Side-chain edits in a minibinder against a CAP domain-containing protein

The target was a CAP domain-containing protein from Flavobacteriales.

Target sequence, possibly one domain of the protein: MSVKNLLWTLSVVFSLAITSCSSEDSVSEKTEISLKTYQYTNTELDLMDRINQYRAGKGLPNLQQIEHVSYKAYEHNLFMIENNQVSHQNFENRSNHLRQALPASRVGENIAYNFQSNNGVLNAWLASEGHAKNIEGDFTHFGISISTDSNGKKYYTNIFIKK

Starting binder sequence: SEEEERKAQRAFQRFEREAKRQGIVVDPDVLAQVQLAYQKAVEMGVSDEMLEKIKGLFVRYARELQERGIEDPGERAAVMQRLLREFGEEQ

The predicted pose of the binder on its target:
């Protein structure tokens, strides 16, 4: 395999000239999108409340929950558990769906794995510039799902949207 | 193929572990680019040795973005283009 071909391929991937051929027509179907409900655990409600307490302390507006956003977060947790991976894989699909269904103009996502407490997760996110940017971001709504795998390890997906 | 997808995912996970070990928190957009890059490299039949070398490249990239606070997509692309040029000269 030629090193030149690899370098060219990497150049394309990192150039942002990767054409997502997302003509508006790729999502032109006017399919009725059924919004899903979501039953929150006390731990999920606590983490959402902690995020809003942090935002209030920064003078930022509280984010409102949307159950469907938490449902999409739950789907991603299940994907990560099934594939034994922690990643933002398929974020573009989740984002496009939320932009169409709610609708939303912006979507952000924070993920965490294997923390023992909500305070630990929030502190870790706030210590990261990229994750903190989402928590402090110009969003209006959010949703969280916390899912536990068969080994007792927790997966956290927090999705932010601007309606 | 499923085997190529698993190999790419394992290489991506090694990158994630190394970045975490070095205290680098990788932006989601950058994570997606690295993941796609591993998928392409495995599809091209890149050796395990080369997968380790590009892991070093990606970690260096993520570290520089974090240390310099680079968020602009154009600036990010310019950093990677420079790093790819340097990487090619080392081969």
């Amino acid at each position: 395999m030629s090193v030149k071909n690899l370098l060219w391929t990497l150049s394309v991937v990192f150039s942002l000239a990767i054409t997502s051929c997302s003509s508006e027509d790729s999502v032109s179907e006017k399919t009725e999108i059924s919004l899903k409900t979501y039953q929150y655990t006390n731990t999920e409600l606590d983490l959402m409340d902690r995020i809003n307490q942090y935002r209030a302390g920064k003078g930022l507006p509280n984010l409102q929950q949307i159950e469907h956003v938490s449902y999409k977060a739950y789907e991603h947790n299940l994907f990560m558990i099934e594939n034994n991976q922690v990643s933002h894989q398929n974020f573009e699909n989740r984002s496009n769906h939320l932009r169409q269904a709610l609708p939303a103009s912006r979507v952000g996502e924070n993920i965490a794995y294997n923390f023992q407490s909500n305070n630990g997760v929030l502190n870790a996110w706030l210590a990261s510039e990229g994750h903190a940017k989402n928590i402090e971001g110009d969003f209006t709504h959010f949703g969280i799902s916390i899912s536990t795998d068969s080994n007792g390890k927790k997966y956290y997906t927090n999705i932010f949207i601007k309606k | 193929s499923e085997e190529e997808e698993r190999k790419a995912q394992r290489a991506f996970q090694r990158f994630e572990r190394e970045a975490k070990r070095q205290g680098i928190v990788v932006d989601p957009d950058v994570l997606a680019q690295v993941q796609l890059a591993y998928q392409k490299a495995v599809e091209m039949g890149v050796s395990d040795e080369m997968l380790e070398k590009i892991k070093g490249l990606f970690v260096r990239y993520a570290r520089e973005l974090q240390e310099r606070g680079i968020e602009d997509p154009g600036e990010r692309a310019a950093v990677m283009q420079r790093l790819l040029r340097e990487f090619g000269e080392e081969q």

All structures were modelled, so every effect on binding was a prediction rather than a measurement.

1. The starting design served as the first template, receiving phenylalanine in place of both Leu36 and Gly88. Leu36, in helix 2, had rested against target Val13, while Gly88, in helix 4, had grazed target Leu7. Predicted affinity was lower, and the edits were dropped. No reliable binding pose emerged; one or both rings may have been too bulky for their sites.

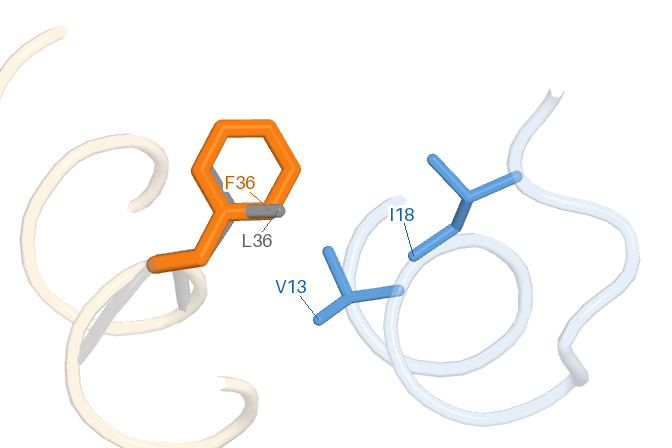
Phenylalanine (orange) in place of binder Leu36 (gray), with target Val13 and Ile18 in blue. Only one of the repeated predictions is pictured each time, with dashes for its possible hydrogen bonds; only those that persist from model to model count as bonds in the text.

2. Helix 4 received glycine in place of Ala77 and proline in place of Leu84. Ala77 had brushed target Phe14 and Ser15, and Leu84 had lain against target Leu10 and Ser11. The mutant had lower predicted affinity than the template and could not be placed with confidence. Glycine and proline both tend to destabilize helices, which probably disturbed this binding face.

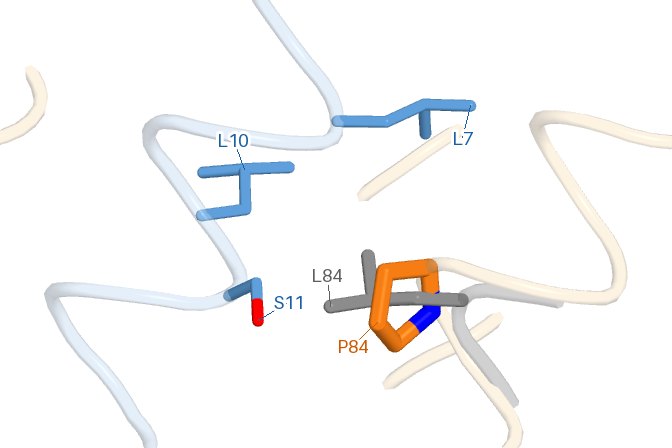
Proline in place of binder Leu84, with target Leu7, Leu10 and Ser11.

3. This mutant carried tyrosine in place of Leu36, the neighbour of target Val13, and arginine in place of Glu71, a loop residue without a lasting contact. Predicted affinity was higher, and the mutant became the template. In a shifted pose, Tyr36 kept target Val13 and reached target Ala124 and Ala127, while Arg71 skimmed target Asn84 and Gln85. Binder Ala32 and Pro73 also met target Ile18 and Tyr113, respectively. The tyrosine may have helped by bridging two target helices, although neither edit was tested alone.

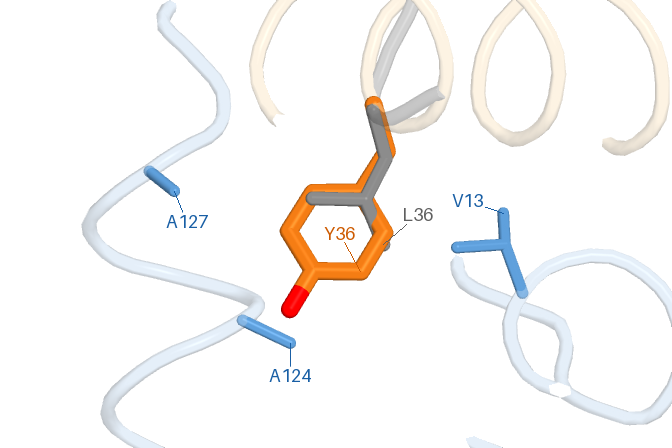
Tyrosine in place of binder Leu36, with target Val13, Ala124 and Ala127.

4. The edits were tyrosine in place of Phe58, alanine in place of Gln81 and serine in place of Leu84. On the target, Phe58 had touched Leu10 and Phe14, Gln81 had hydrogen-bonded to Ser11, and Leu84 had covered Leu10 and Ser11. Predicted affinity was much lower, with no dependable pose. Removing a hydrogen bond while making a nonpolar patch more polar was a plausible cause.

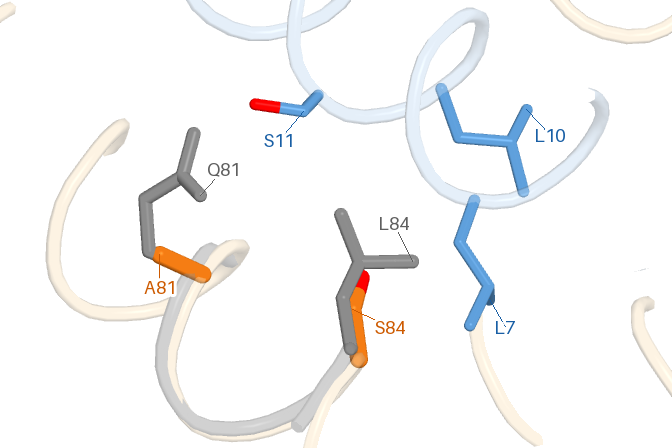
Serine in place of binder Leu84 and alanine in place of Gln81, with target Leu7, Leu10 and Ser11.

5. Arginine in place of Met44 was paired with lysine in place of Met80. Met44, in helix 2, had nestled among target Met1, Asn5, Leu6 and Thr9, and Met80, in helix 4, had met target Phe14. The result was a far lower predicted affinity and an uncertain pose. Both edits brought charge into largely nonpolar contacts, and this mutant could not separate their effects.

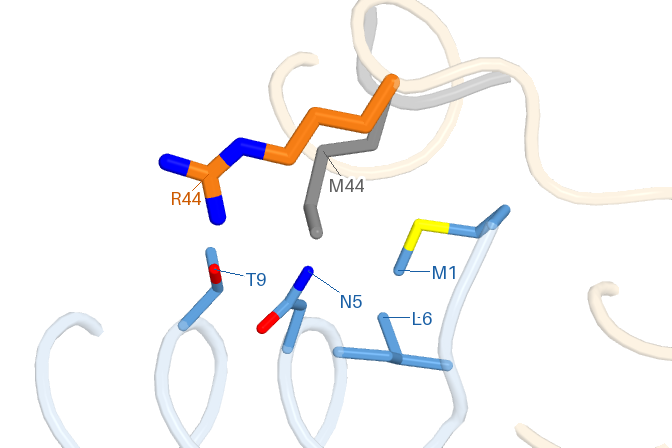
Arginine in place of binder Met44, with target Met1, Asn5, Leu6 and Thr9.

6. The template received methionine in place of Gln33, leucine in place of Pro73 and lysine in place of Met80. Gln33 had hydrogen-bonded to the target backbone at Phe14 and Leu16 and, like Met80, leaned on Phe14; Pro73 had touched target Tyr113. With higher predicted affinity, this mutant became the template. Leu73 formed a backbone-to-backbone hydrogen bond with target Asn84 and fitted against target Asn84, Gln85, Val86, Tyr113 and Tyr155. Met33 covered target Val13 and Phe14, and Lys80 lay along Phe14 while hydrogen-bonding to its backbone. Binder Ile54, Leu57 and Arg71 gained packing contacts, whereas Val34, Ala37 and Lys40 lost theirs. Leucine offered a backbone NH that proline lacked, which may have contributed. Lys80 was acceptable here, casting suspicion on Arg44 in the preceding mutant.

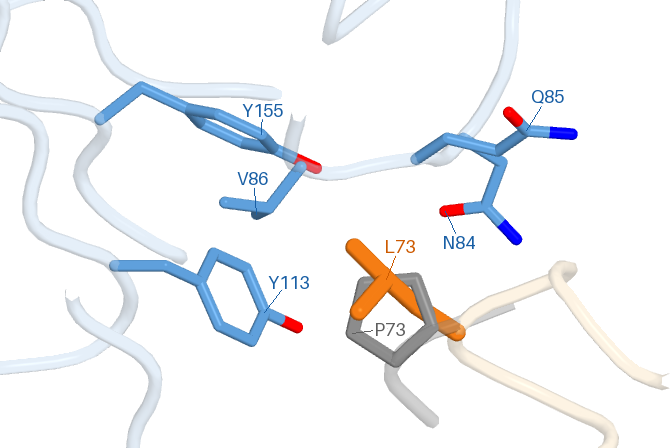
Leucine in place of binder Pro73, with target Asn84, Gln85, Val86, Tyr113 and Tyr155.

7. Arginine in place of Met44 was combined with alanine in place of Gly74. Met44 had contacted target Met1, Asn5, Leu6 and Thr9, and Gly74 had just reached target Asn84. Predicted affinity came out much lower. Arg44 retained target Met1 and Thr9, hydrogen-bonding to the latter, but lost Asn5 and Leu6. Binder Val46 also left Leu6, Ala37 gained target Val13, and Ala74 remained marginal. The new hydrogen bond apparently could not repay the lost nonpolar packing.

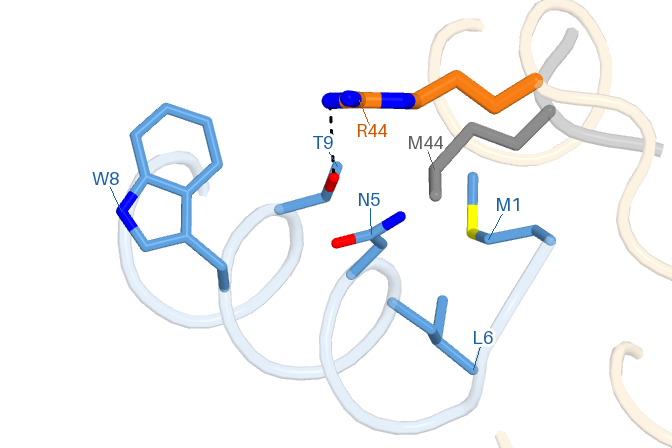
Arginine in place of binder Met44, with target Met1, Asn5, Leu6, Trp8 and Thr9.

8. Methionine in place of Lys55, a helix 3 residue with no regular target partner, joined arginine in place of Met44 and alanine in place of Gly74, whose original contacts were as above. Predicted affinity was again far lower than the template's, and this time the pose was unresolved. An edit away from the interface evidently offered no rescue.

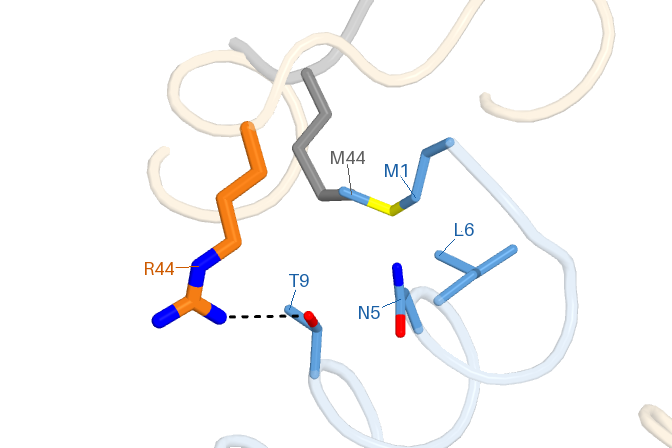
Arginine in place of binder Met44, shown with target Met1, Asn5, Leu6 and Thr9.

9. This mutant had glutamate in place of Tyr36, isoleucine in place of Leu57 and tyrosine in place of Leu84. Tyr36 had spanned target Val13, Leu16, Ala124 and Ala127; both leucines had touched target Phe14, and Leu84 also Leu10 and Ser11. Its predicted affinity was much lower, and no convincing complex formed. Charge on a nonpolar patch and crowding around target Phe14 were both possible reasons.

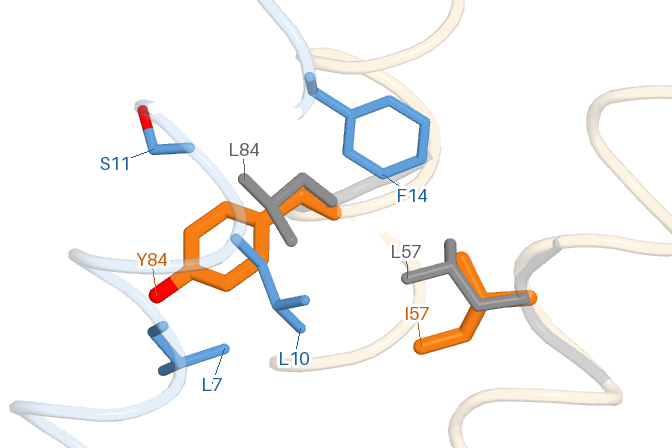
Tyrosine in place of binder Leu84 and isoleucine in place of Leu57, with target Leu7, Leu10, Ser11 and Phe14.

10. Glutamine was put in place of both Met44 and Met50, and glutamate in place of Leu57. The methionines had shared target Leu6, and Leu57 had adjoined target Phe14. A far lower predicted affinity followed, without a trustworthy pose. Although similar in size to the originals, these polar side chains were probably poor partners for leucine and phenylalanine.

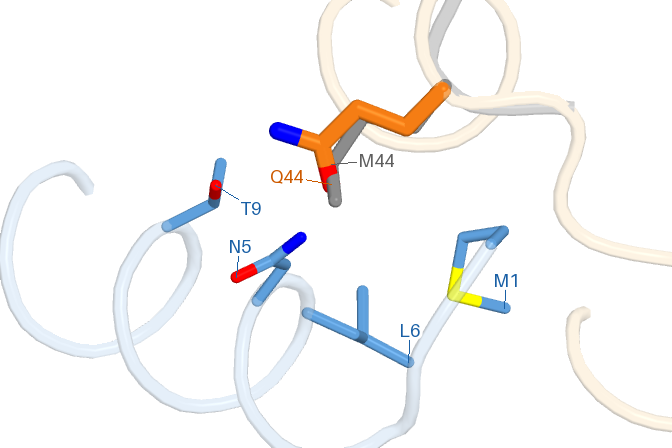
Glutamine in place of binder Met44, with target Met1, Asn5, Leu6 and Thr9.

11. Leucine in place of Tyr36 restored the starting residue, alongside valine in place of Met50. Tyr36 had linked target Val13 and Leu16 with Ala124 and Ala127, while Met50 had reached target Leu6. Predicted affinity was much lower, and the binder's position was uncertain. Both replacements were nonpolar but shorter, suggesting that reach mattered as well as hydrophobicity.

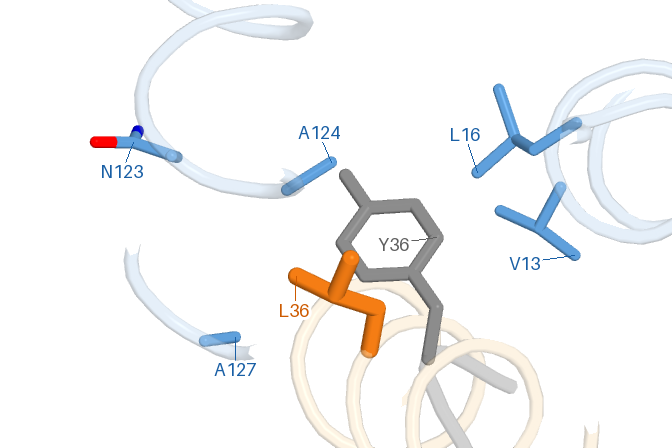
Leucine in place of binder Tyr36, with target Val13, Leu16, Ala124 and Ala127.

12. The edits were aspartate in place of Val25, a loop residue with no persistent target contact, and glycine in place of Ala32, which had sat against Ile18 on a target strand. Predicted affinity was higher, and both edits passed into the template. Asp25 made no lasting contact, and Gly32 only grazed Ile18. Binder Met33, Ala37 and Phe87 gained target Leu16, Val13 and Leu10, respectively, while Tyr36 lost target Ala127. The edited residues' own contacts did not explain the gain, though removing a methyl group may have let their neighbours settle closer.

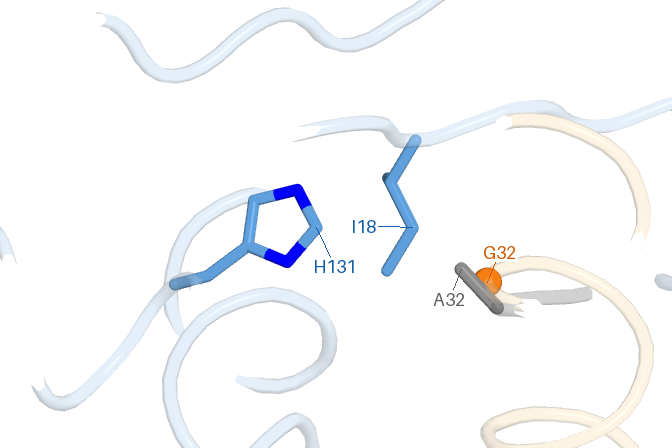
Glycine in place of binder Ala32, with target Ile18 and His131.

13. Glutamate in place of Met33 accompanied glutamine in place of Leu57. Both original residues had bordered target Phe14, and Met33 had also covered target Val13 and Leu16. The mutant showed far lower predicted affinity and no credible pose. Position 33 had earlier accommodated neutral glutamine, so the likelier burdens were its new charge or the polarity at position 57.

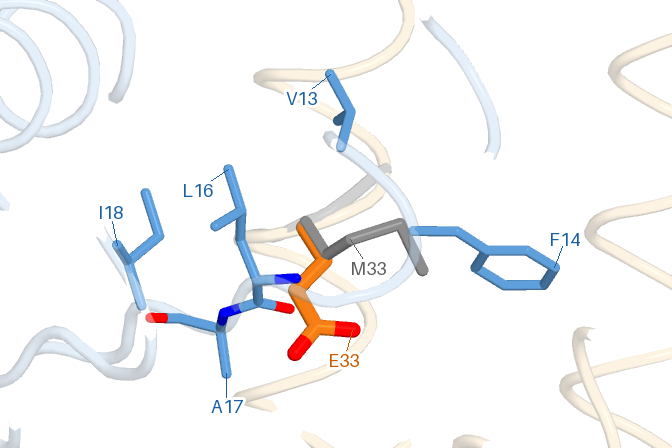
Glutamate in place of binder Met33, with target Val13, Phe14 and Leu16.

14. The template received lysine in place of Arg71, which had lain against target Gln85, and arginine in place of Phe87, which had covered target Leu7 and Leu10. Predicted affinity proved much lower, with the pose in doubt. Lysine preserved the loop's charge, so exchanging a ring for a charged group beside two leucines seemed the more probable cause.

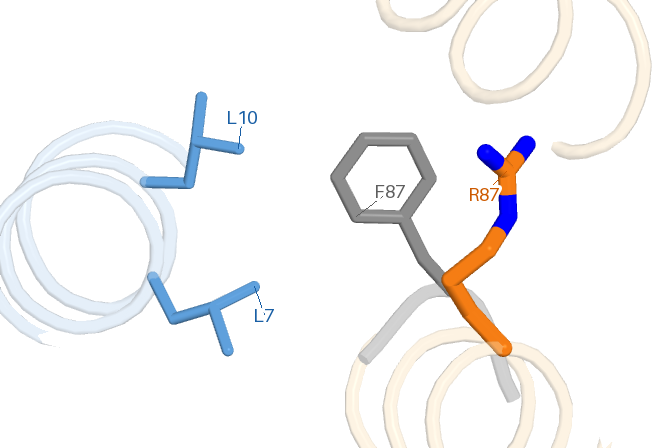
Arginine in place of binder Phe87, with target Leu7 and Leu10.

15. This mutant carried aspartate in place of Gly32, which had skimmed target Ile18, and isoleucine in place of Leu57, a partner of target Phe14. Relative to the template, predicted affinity was far lower. Asp32 pressed against Ile18 and Ile57 kept Phe14, but binder Val46 lost target Met1 and Leu6, and Phe87 lost target Leu10. A carboxylate against isoleucine, or a beta-branched residue in helix 3, may have loosened packing farther away.

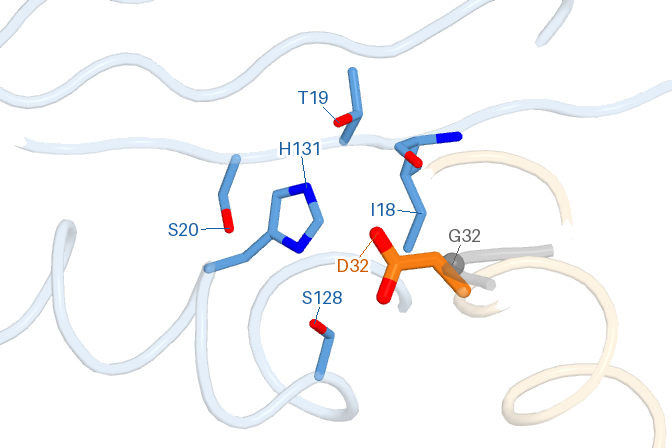
Aspartate in place of binder Gly32, with target Ile18, Thr19, Ser20, Ser128 and His131.

16. Arginine in place of Phe58 came with glutamate in place of Leu84. Both original side chains had met target Phe14, and Leu84 also target Leu10 and Ser11. Much lower predicted affinity resulted, and no reliable complex was modelled. Burying charges against the target's hydrophobic helix was probably costly.

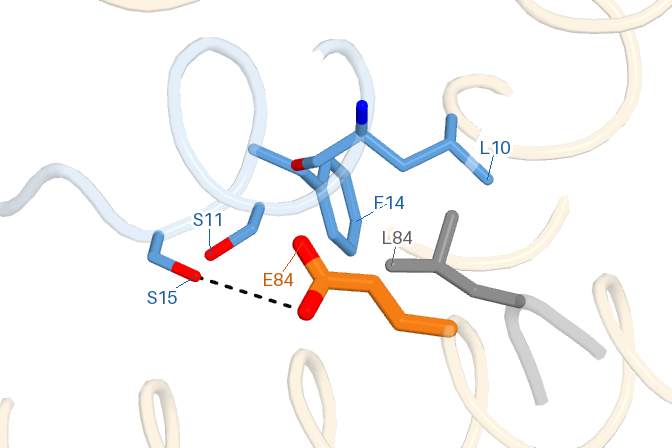
Glutamate in place of binder Leu84, with target Leu10, Ser11, Phe14 and Ser15.

17. The edits were tryptophan in place of Leu73 and valine in place of Lys80. Leu73 had occupied the site formed by target Asn84 to Val86, Tyr113 and Tyr155, and Lys80 had touched target Phe14 and hydrogen-bonded to its backbone. Predicted affinity was far lower, with no secure pose. Tryptophan may have been too large, and valine could not supply the lysine's hydrogen bond.

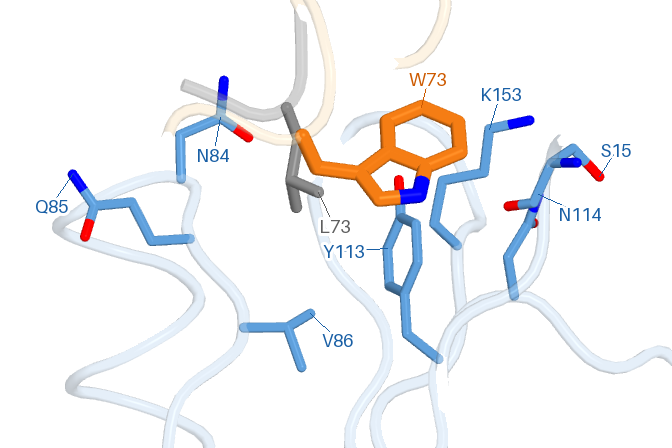
Tryptophan in place of binder Leu73, with target Asn84, Gln85, Val86 and Tyr113.

The best design was mutant 12, with far higher predicted affinity than the start. It carried Asp25, Gly32, Met33, Tyr36, Arg71, Leu73 and Lys80, and its interface was modelled with confidence.

Final binder sequence: SEEEERKAQRAFQRFEREAKRQGIDVDPDVLGMVQYAYQKAVEMGVSDEMLEKIKGLFVRYARELQERGIRDLGERAAVKQRLLREFGEEQ

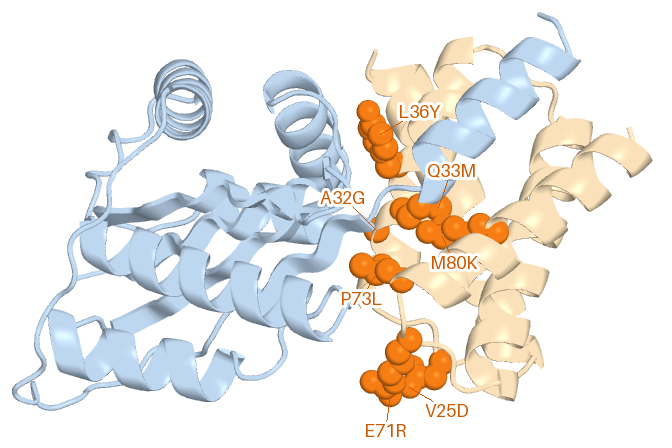
The final complex, with the target pale blue, the binder pale orange and side chains that differed from the start as orange spheres.

The predictions favored a nonpolar cradle for the target's N-terminal helix. Binder Met44, Val46, Met50 and Ile54 surrounded target Leu6; Leu84 and Phe87 covered target Leu10; and Met33, Leu57, Phe58 and Tyr61 enclosed target Phe14, where Lys80 supplied both a long aliphatic stem and a hydrogen bond. Beyond that helix, they favored tyrosine at binder position 36, reaching target Ala124, a small residue at 32 beside target Ile18, and leucine at 73 against the target's Asn84 loop, flanked by polar Arg71 and Asp72. Because edits came in groups, these individual preferences remained inferences. The predictions disfavored mutants with charge at binder positions 32, 33, 36, 44, 57, 58, 84 or 87, shorter side chains at 36 and 50, a bulky ring at 73, or helix-breaking residues within helix 4.